Mutating a nanobody against a Bacillota biotin-requiring enzyme

A strand glutamate, offering both its backbone and its charged side chain, was the most distinctive residue of this site on a biotin-requiring enzyme from Bacillota. All structures and effects described here came from comparing computed models, with nothing measured.

Target sequence: MKTYEINVNGKVYQVGVKEIDEATYKNHTQQAETVSAPAATAAPVTGGSGATVSAPMPGVLLKIAVNVGDQVKAGQLLCLLEAMKMENEIVAPEDGVVSAIHVKQGEQVEAGAVLITL

Starting nanobody: QVQLQESGGGLVQAGGSLRVSCAASGRSVSRLTTAWFRQAPGKEREFLAAMVARDRTSYGDSVRGRFTISRDYAKNSVDLQLDGLRPEDTAVYYCAAVVYTVLSRSEEVYDYWGQGTQVTVSS

Predicted complex (target, then binder):
């Protein structure tokens, strides 16, 4: 057992640390997988249907109006695509939860590129 | 694969109303983004209105408050109600559609087009 001194909120503590096995490693791995697993979306479990939202034409993403985990409704703005000197509003085809965003603001995309997965 | 057919055009007196209809085949209008454009002689094609997803709509600035876009699921059509018509509304009215859920005023977004229906407004 090794003893360590740690500072917590300006207070110094002495703690004993022992080597831990796969249980702690498994917890960290489970936490990472759980964050990406459907447990985080349990309430709207159908939101992970895999519906994809693609670019209708080549262009530049001006804005991404949603974040992963956001619940959206059909017709809700997801992102703005600049093409042909015009802003094109890419909207949700159905109600759902944003499961993945595959693009970043300012990124050039091709026609058919997957932008957002619900 | 998607085909569009406009109807309902014709001659109307200034101040009158018309309803133009866009019947779709090959895909439900619930799975299409549909828009109406018009082109007057010697002018560029002008965006009028679009309907996307369940009930999201957008209107061109020149027609806001006078034209109304709607869907008729029984007829598989997207209609444009033209109210308060003026002689300058005289044009060929085109229906356009695309399978993506995009709200756009740009005609290049739309893959499918009808042949157009003539609307003539007399003074």
């Amino acid at each position: 057992m090794k003893t360590y001194e740690i500072n917590v909120n300006g207070k110094v503590y002495q703690v004993g640390v022992k080597e831990i096995d796969e249980a702690t490693y498994k917890n960290h791995t489970q936490q990472a997988e759980t964050v990406s697993a459907p447990a985080a979306t349990a309430a709207p479990v159908t939101g992970g249907s895999g519906a994809t939202v693609s670019a209708p034409m080549p262009g530049v993403l001006l804005k991404i109006a949603v974040n992963v985990g956001d619940q959206v409704k059909a017709g809700q703005l997801l992102c703005l695509l600049e093409a042909m000197k015009m802003e094109n509003e890419i909207v949700a085809p159905e109600d759902g939860v944003v499961s993945a965003i595959h693009v970043k603001q300012g990124e050039q995309v091709e026609a058919g590129a997957v932008l957002i997965t619900l | 694969q998607v085909q569009l057919q406009e109807s309902g055009g014709g001659l109307v007196q200034a101040g009158g109303s018309l309803r133009v209809s866009c019947a779709a085949s090959g895909r439900s209008v619930s799975r299409l983004t549909t828009a109406w454009f018009r082109q007057a002689p010697g002018k560029e094609r002008e965006f009028l209105a679009a309907m996307v997803a369940r009930d999201r709509t957008s209107y061109g600035d020149s027609v806001r408050g006078r034209f109304t876009i709607s869907r008729d699921y029984a007829k598989n059509s997207v209609d444009l109600q033209l109210d308060g018509l003026r002689p300058e509304d005289t044009a060929v009215y085109y229906c356009a559609a695309v399978v993506y859920t995009v709200l756009s005023r740009s005609e290049e977004v739309y893959d499918y087009w009808g042949q157009g229906t003539q609307v003539t407004v007399s003074s």

Numbering is sequential along each chain, with no antibody scheme applied. In the starting model, the nanobody's CDR3 paired backbone to backbone with target Glu89 and Val91, while CDR2 reached the target loops carrying Ala74, Gly75 and Asp95. Each design was compared with the best one so far, called the working design.

1. V99T/Y100F changed binder Val99, which had no steady target contact, and Tyr100, which lay against target Ser54 and Pro56. The predicted verdict was an improved binder, and it became the working design. Thr99 also made no steady contact, while Phe100 kept the old contacts and added target Ala55. A ring without the hydroxyl may have settled better on this largely nonpolar patch, though neither mutation was tested alone.

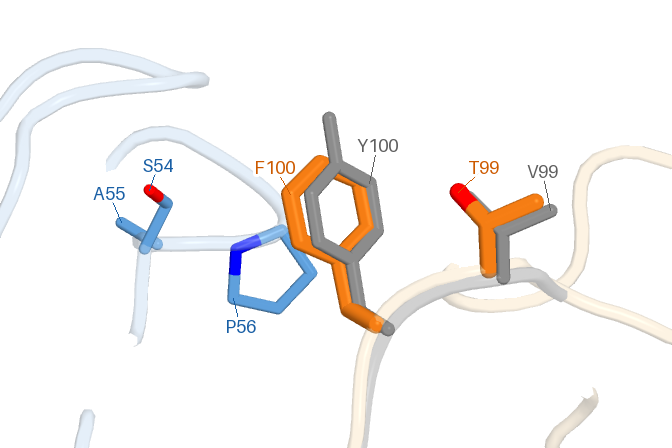
Y100F/V99T near target Ser54, Ala55 and Pro56, with old side chains gray, new ones orange and target residues blue. Here and below, any dashes link polar atoms that lie close in one sampled model; the text goes by what most predictions agree on, which may be fewer bonds.

2. R56G/R105G removed two binder arginines. Arg56 had formed a salt bridge with target Glu89 and rested on target Gly75, hydrogen bonding to its backbone; Arg105 had only grazed target Met86. The prediction flagged a possible large affinity loss, and the pair was dropped. No reliable binding pose emerged. Losing the Arg56 interactions seemed the likelier cause, but glycines could also have loosened the loops.

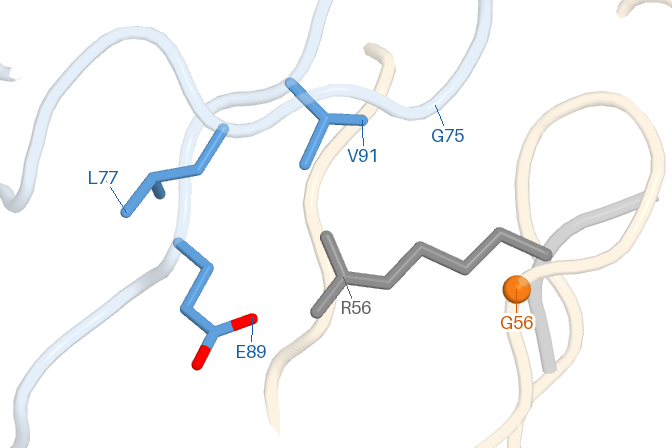
R56G with target Gly75, Leu77, Glu89 and Val91.

3. T101W replaced binder Thr101, which touched target Val91 and Pro93 and hydrogen bonded to the Val91 backbone through both its own backbone and its hydroxyl. In the models, the variant seemed to bind more strongly than the working design, and it was carried forward. Trp101 gave up the hydroxyl bond but kept the backbone pairing and both neighbors. Its broad indole probably covered these nonpolar residues well enough to repay that loss.

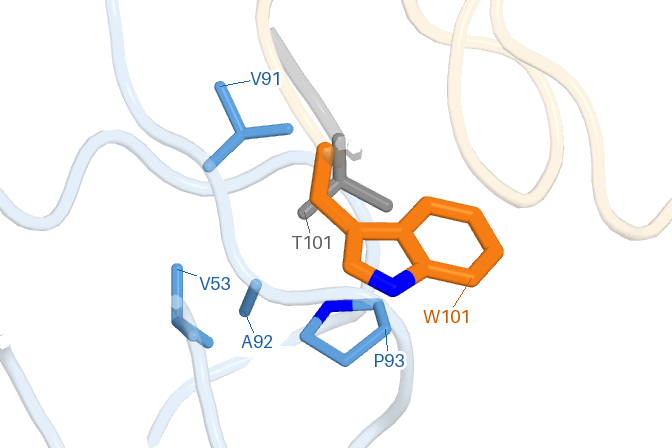
T101W with target Val53, Val91, Ala92 and Pro93.

4. W101I exchanged that binder tryptophan, lying over target Val91 and Pro93, for a smaller hydrophobic residue. The computed effect on binding was strongly detrimental, so Trp101 stayed. The nanobody could no longer be placed with confidence. Hydrophobicity alone was apparently insufficient, and beta branching was no simple explanation, since threonine also branches and had held a pose.

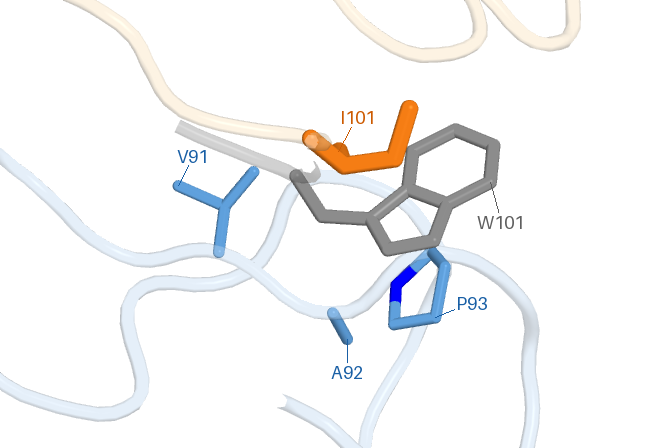
W101I with target Val91, Ala92 and Pro93.

5. R54M/F100Y changed binder Arg54, which touched target Ala74 and formed a salt bridge with Asp95, and binder Phe100, which covered target Ser54, Ala55 and Pro56. The modelled verdict was a badly impaired binder, which was set aside. Tyr100 kept the ring's contacts, but Met54 had no salt bridge and only brushed Ala74. That suggested the lost charge was responsible, without clearing the hydroxyl.

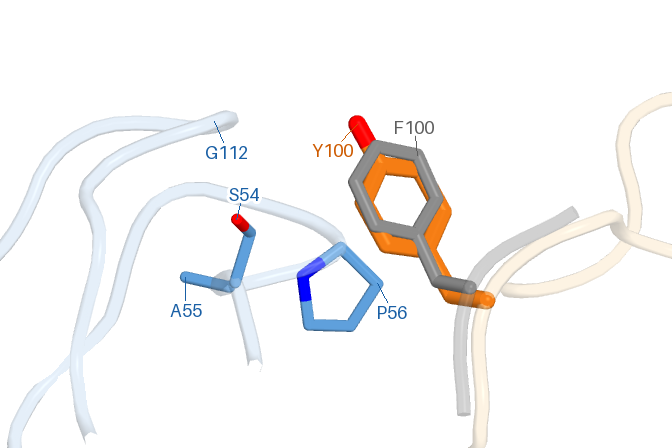
F100Y with target Ser54, Ala55, Pro56 and Gly112.

6. R56M/L103D altered the binder's partners for target Glu89: Arg56 supplied the salt bridge, while Leu103 leaned on the glutamate and paired with its backbone. The design was flagged for a steep predicted affinity loss and discarded. It gave no trustworthy pose. Removing a positive charge while adding a negative one beside Glu89 plausibly turned attraction into repulsion.

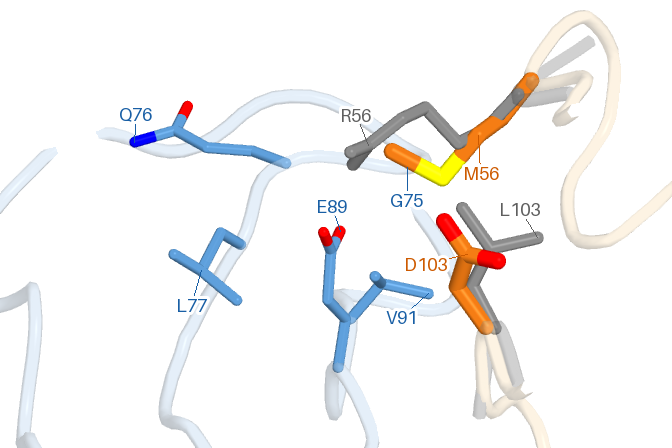
R56M/L103D laid onto the earlier design's pose, with target Gly75, Gln76, Leu77, Glu89 and Val91.

7. R54S, on its own, shortened the binder arginine that reached target Ala74 and Asp95. This variant appeared, by prediction, to bind far less strongly than the working design, so Arg54 remained. Ser54 still touched Ala74, but the salt bridge vanished and binder Ala53 lost its own Ala74 contact. The charge pair probably helped hold CDR2 in position.

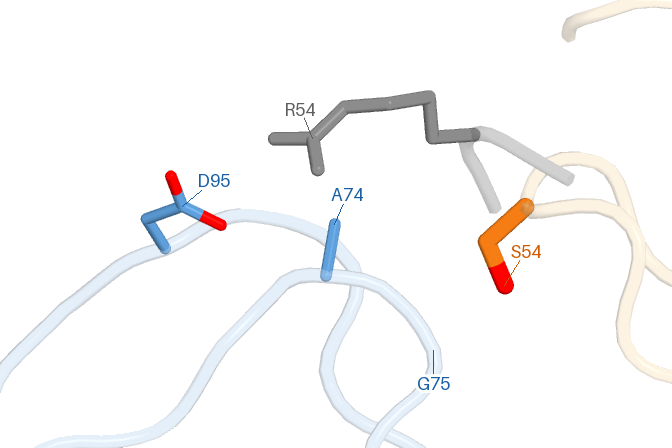
R54S with target Ala74, Gly75 and Asp95.

8. A53T enlarged binder Ala53, which nestled against target Ala74 and Pro93. Its predicted effect on binding was severely detrimental, and it was rejected. Thr53 touched target Gly75 instead, while binder Arg54 lost both its Ala74 contact and its Asp95 salt bridge. The branched side chain likely did not fit the methyl group's space and displaced the loop.

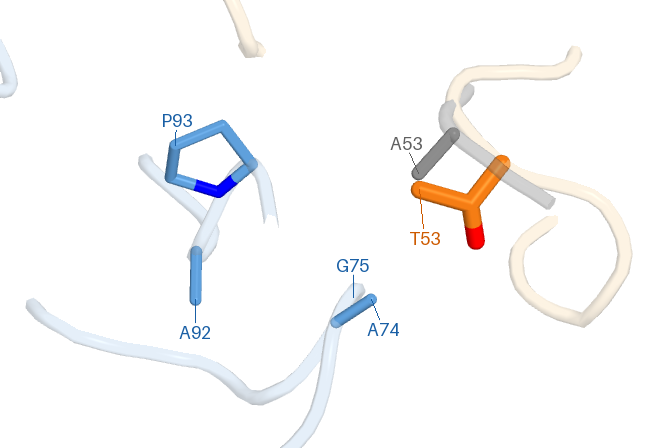
A53T with target Ala74, Gly75, Ala92 and Pro93.

9. F100S removed the binder ring that spanned target Ser54, Ala55 and Pro56. The computed verdict was a greatly impaired binder, and Phe100 was retained. Ser100 reached only Pro56. A small polar side chain presumably left bare much of the surface that either phenylalanine or tyrosine could bury.

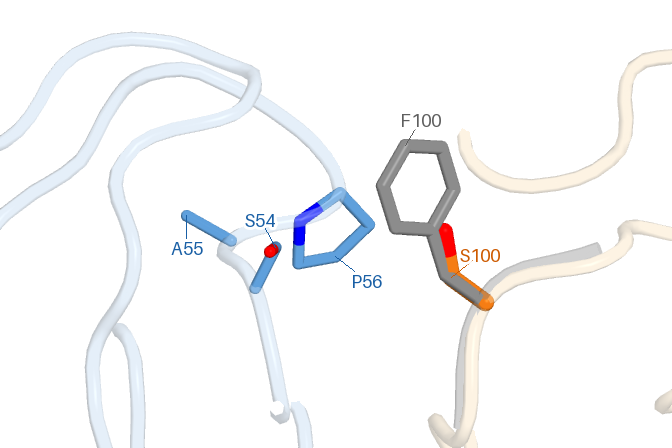
F100S with target Ser54, Ala55 and Pro56.

10. V102Y/E108W put large aromatics at binder Val102, which sat among target Pro56, Asn88 and Ile90, and binder Glu108, which scarcely reached target Met57. The models flagged a possible major loss of affinity, and neither was kept. No dependable pose was found. Tyrosine may have overfilled the valine's niche, although the tryptophan's share could not be separated.

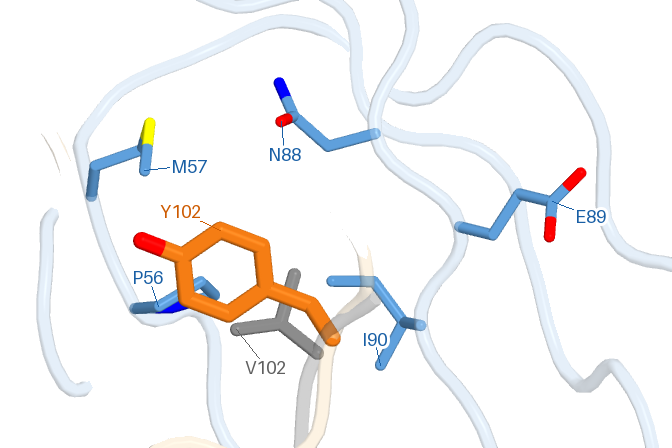
V102Y with target Pro56, Met57, Asn88, Glu89 and Ile90.

11. V102I/S106N modestly enlarged binder Val102, in that same niche, and binder Ser106, which rested on target Met86. The variant seemed to bind much more weakly in the prediction, leaving the working design unchanged. Both new residues touched the same partners as before, so the contacts did not explain the result. A tight fit at either position was one possibility.

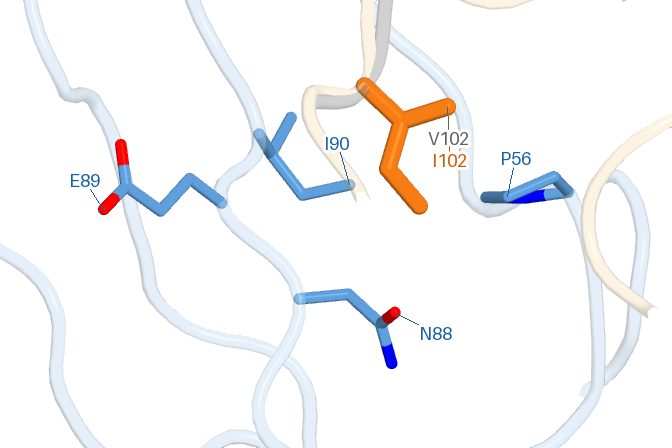
V102I with target Pro56, Asn88, Glu89 and Ile90.

12. A53R put a long, charged side chain where binder Ala53 met target Ala74 and Pro93. The modelled effect on binding was highly unfavorable, and alanine stayed. Arg53 touched target Ala74 and Gly75 and hydrogen bonded to the Pro93 backbone. However, binder Arg56 lost its hold on Gly75, and binder Phe100 left target Ser54. As with threonine, the extra bulk apparently cost other residues their contacts.

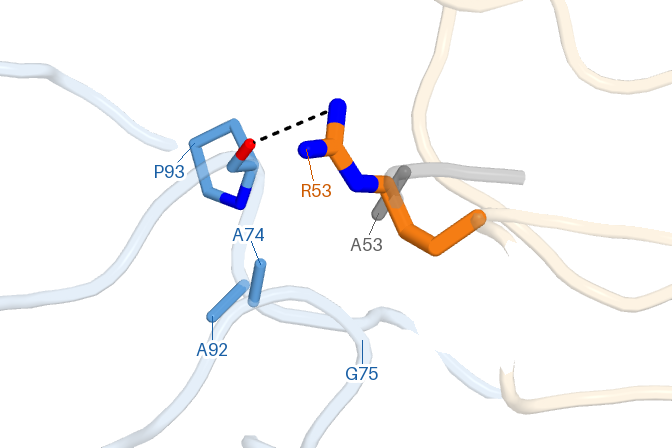
A53R with target Ala74, Gly75, Ala92 and Pro93.

13. F100T/L103H made two binder positions more polar: Phe100, over target Ser54 through Pro56, and Leu103, against target Glu89. The predicted verdict was a severely impaired binder, which went no further. Its placement on the target was uncertain. Reduced nonpolar packing may have unseated CDR3, but neither mutation could be singled out.

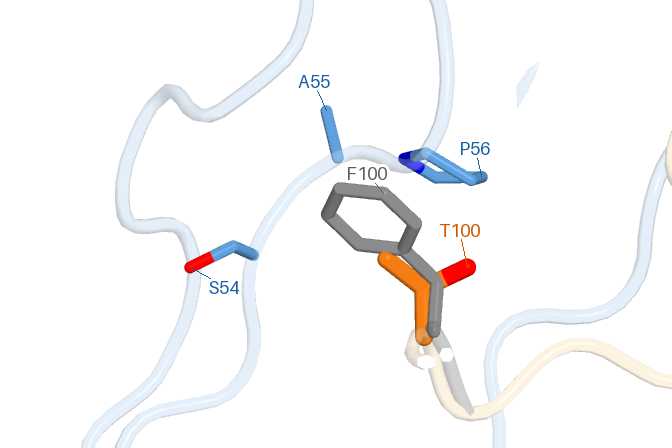
F100T with target Ser54, Ala55 and Pro56.

14. L103T shortened the binder leucine lying along target Glu89. It raised a flag for a large computed affinity loss, so Leu103 was kept. Thr103 preserved the backbone hydrogen bond but lost the side-chain packing. New contacts from binder Arg56 to target Val91 and binder Arg105 to target Met86 did not compensate. Leucine probably mattered because it covered the nonpolar stem of the glutamate.

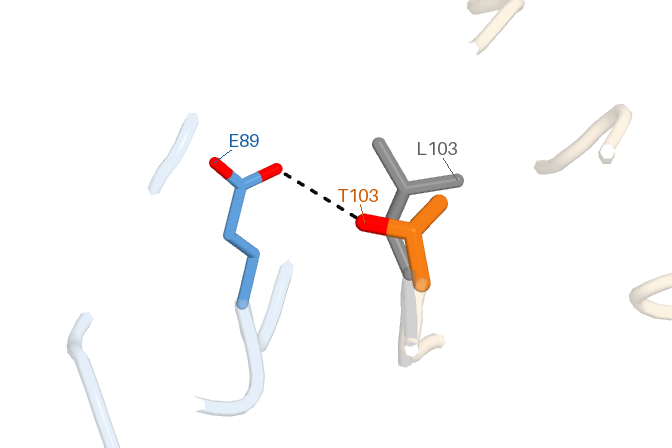
L103T with target Glu89.

15. S104A/R105S changed binder Ser104, which touched and hydrogen bonded to target Asn88, and binder Arg105, at the fringe of target Met86. Modelled binding looked far weaker than the working design's, and the pair was abandoned. Ala104 lost the hydrogen bond and hardly met Asn88, while Ser105 stayed as marginal as the arginine. The missing hydroxyl at 104 was the likelier cause, though it was not isolated.

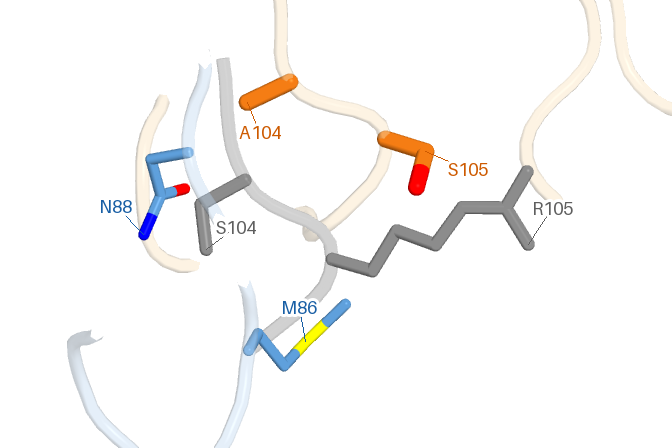
S104A/R105S with target Met86 and Asn88.

16. F100Y/W101T restored the starting residues at binder Phe100, on target Ser54 through Pro56, and binder Trp101, on target Val91 and Pro93. The predicted effect on binding was detrimental, and the reversal was not adopted. The packing partners were unchanged, and Thr101 regained its hydroxyl bond to the Val91 backbone. This fitted design 3, where the indole's surface seemed worth more than that bond.

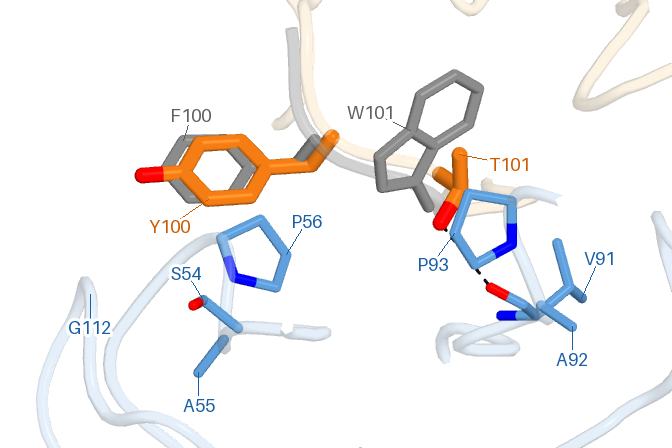
W101T/F100Y with target Ser54, Ala55, Pro56, Val91, Ala92 and Pro93.

17. R54V/S104D replaced binder Arg54, the salt-bridge partner of target Asp95, and binder Ser104, the hydrogen-bond partner of target Asn88. The computed verdict was a much poorer binder, and the working design stood. No convincing pose remained. Valine could not pair with a charge, and aspartate brought a negative one near target Glu89, so either might have contributed.

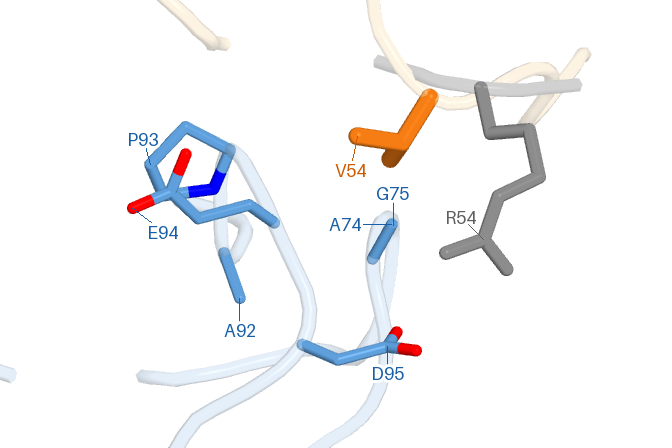
R54V laid onto the earlier design's pose, with target Ala74, Gly75, Pro93, Glu94 and Asp95.

The best design overall was design 3, carrying V99T/Y100F/T101W. It was predicted to bind far better than the starting nanobody, with a confidently modelled interface.

Final nanobody: QVQLQESGGGLVQAGGSLRVSCAASGRSVSRLTTAWFRQAPGKEREFLAAMVARDRTSYGDSVRGRFTISRDYAKNSVDLQLDGLRPEDTAVYYCAAVTFWVLSRSEEVYDYWGQGTQVTVSS

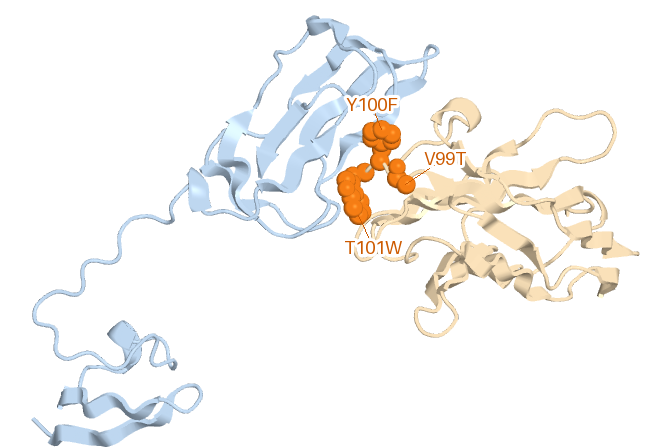
The whole final complex, with the target pale blue, the binder pale orange and side chains that differ from the start as orange spheres.

The predictions favored a CDR3 whose residues 101 and 103 paired with the backbone of target Val91 and Glu89. Around that pairing, they preferred an aromatic ring at binder position 100 (phenylalanine in the best design) over target Ser54 through Pro56, tryptophan at 101 over target Val91 and Pro93, and leucine at 103 along target Glu89. Binder Val102 beside target Ile90, Ser104 on target Asn88 and Ser106 on target Met86 also looked worth keeping, though that evidence came only from paired mutations.

In CDR2, the models favored a small Ala53 and a positive Arg54 facing target Asp95, with paired mutations also supporting Arg56 facing target Glu89. The changes to avoid were removing those charges, adding bulk at binder position 53 and probably 102, and shrinking the side chains at 100, 101 or 103.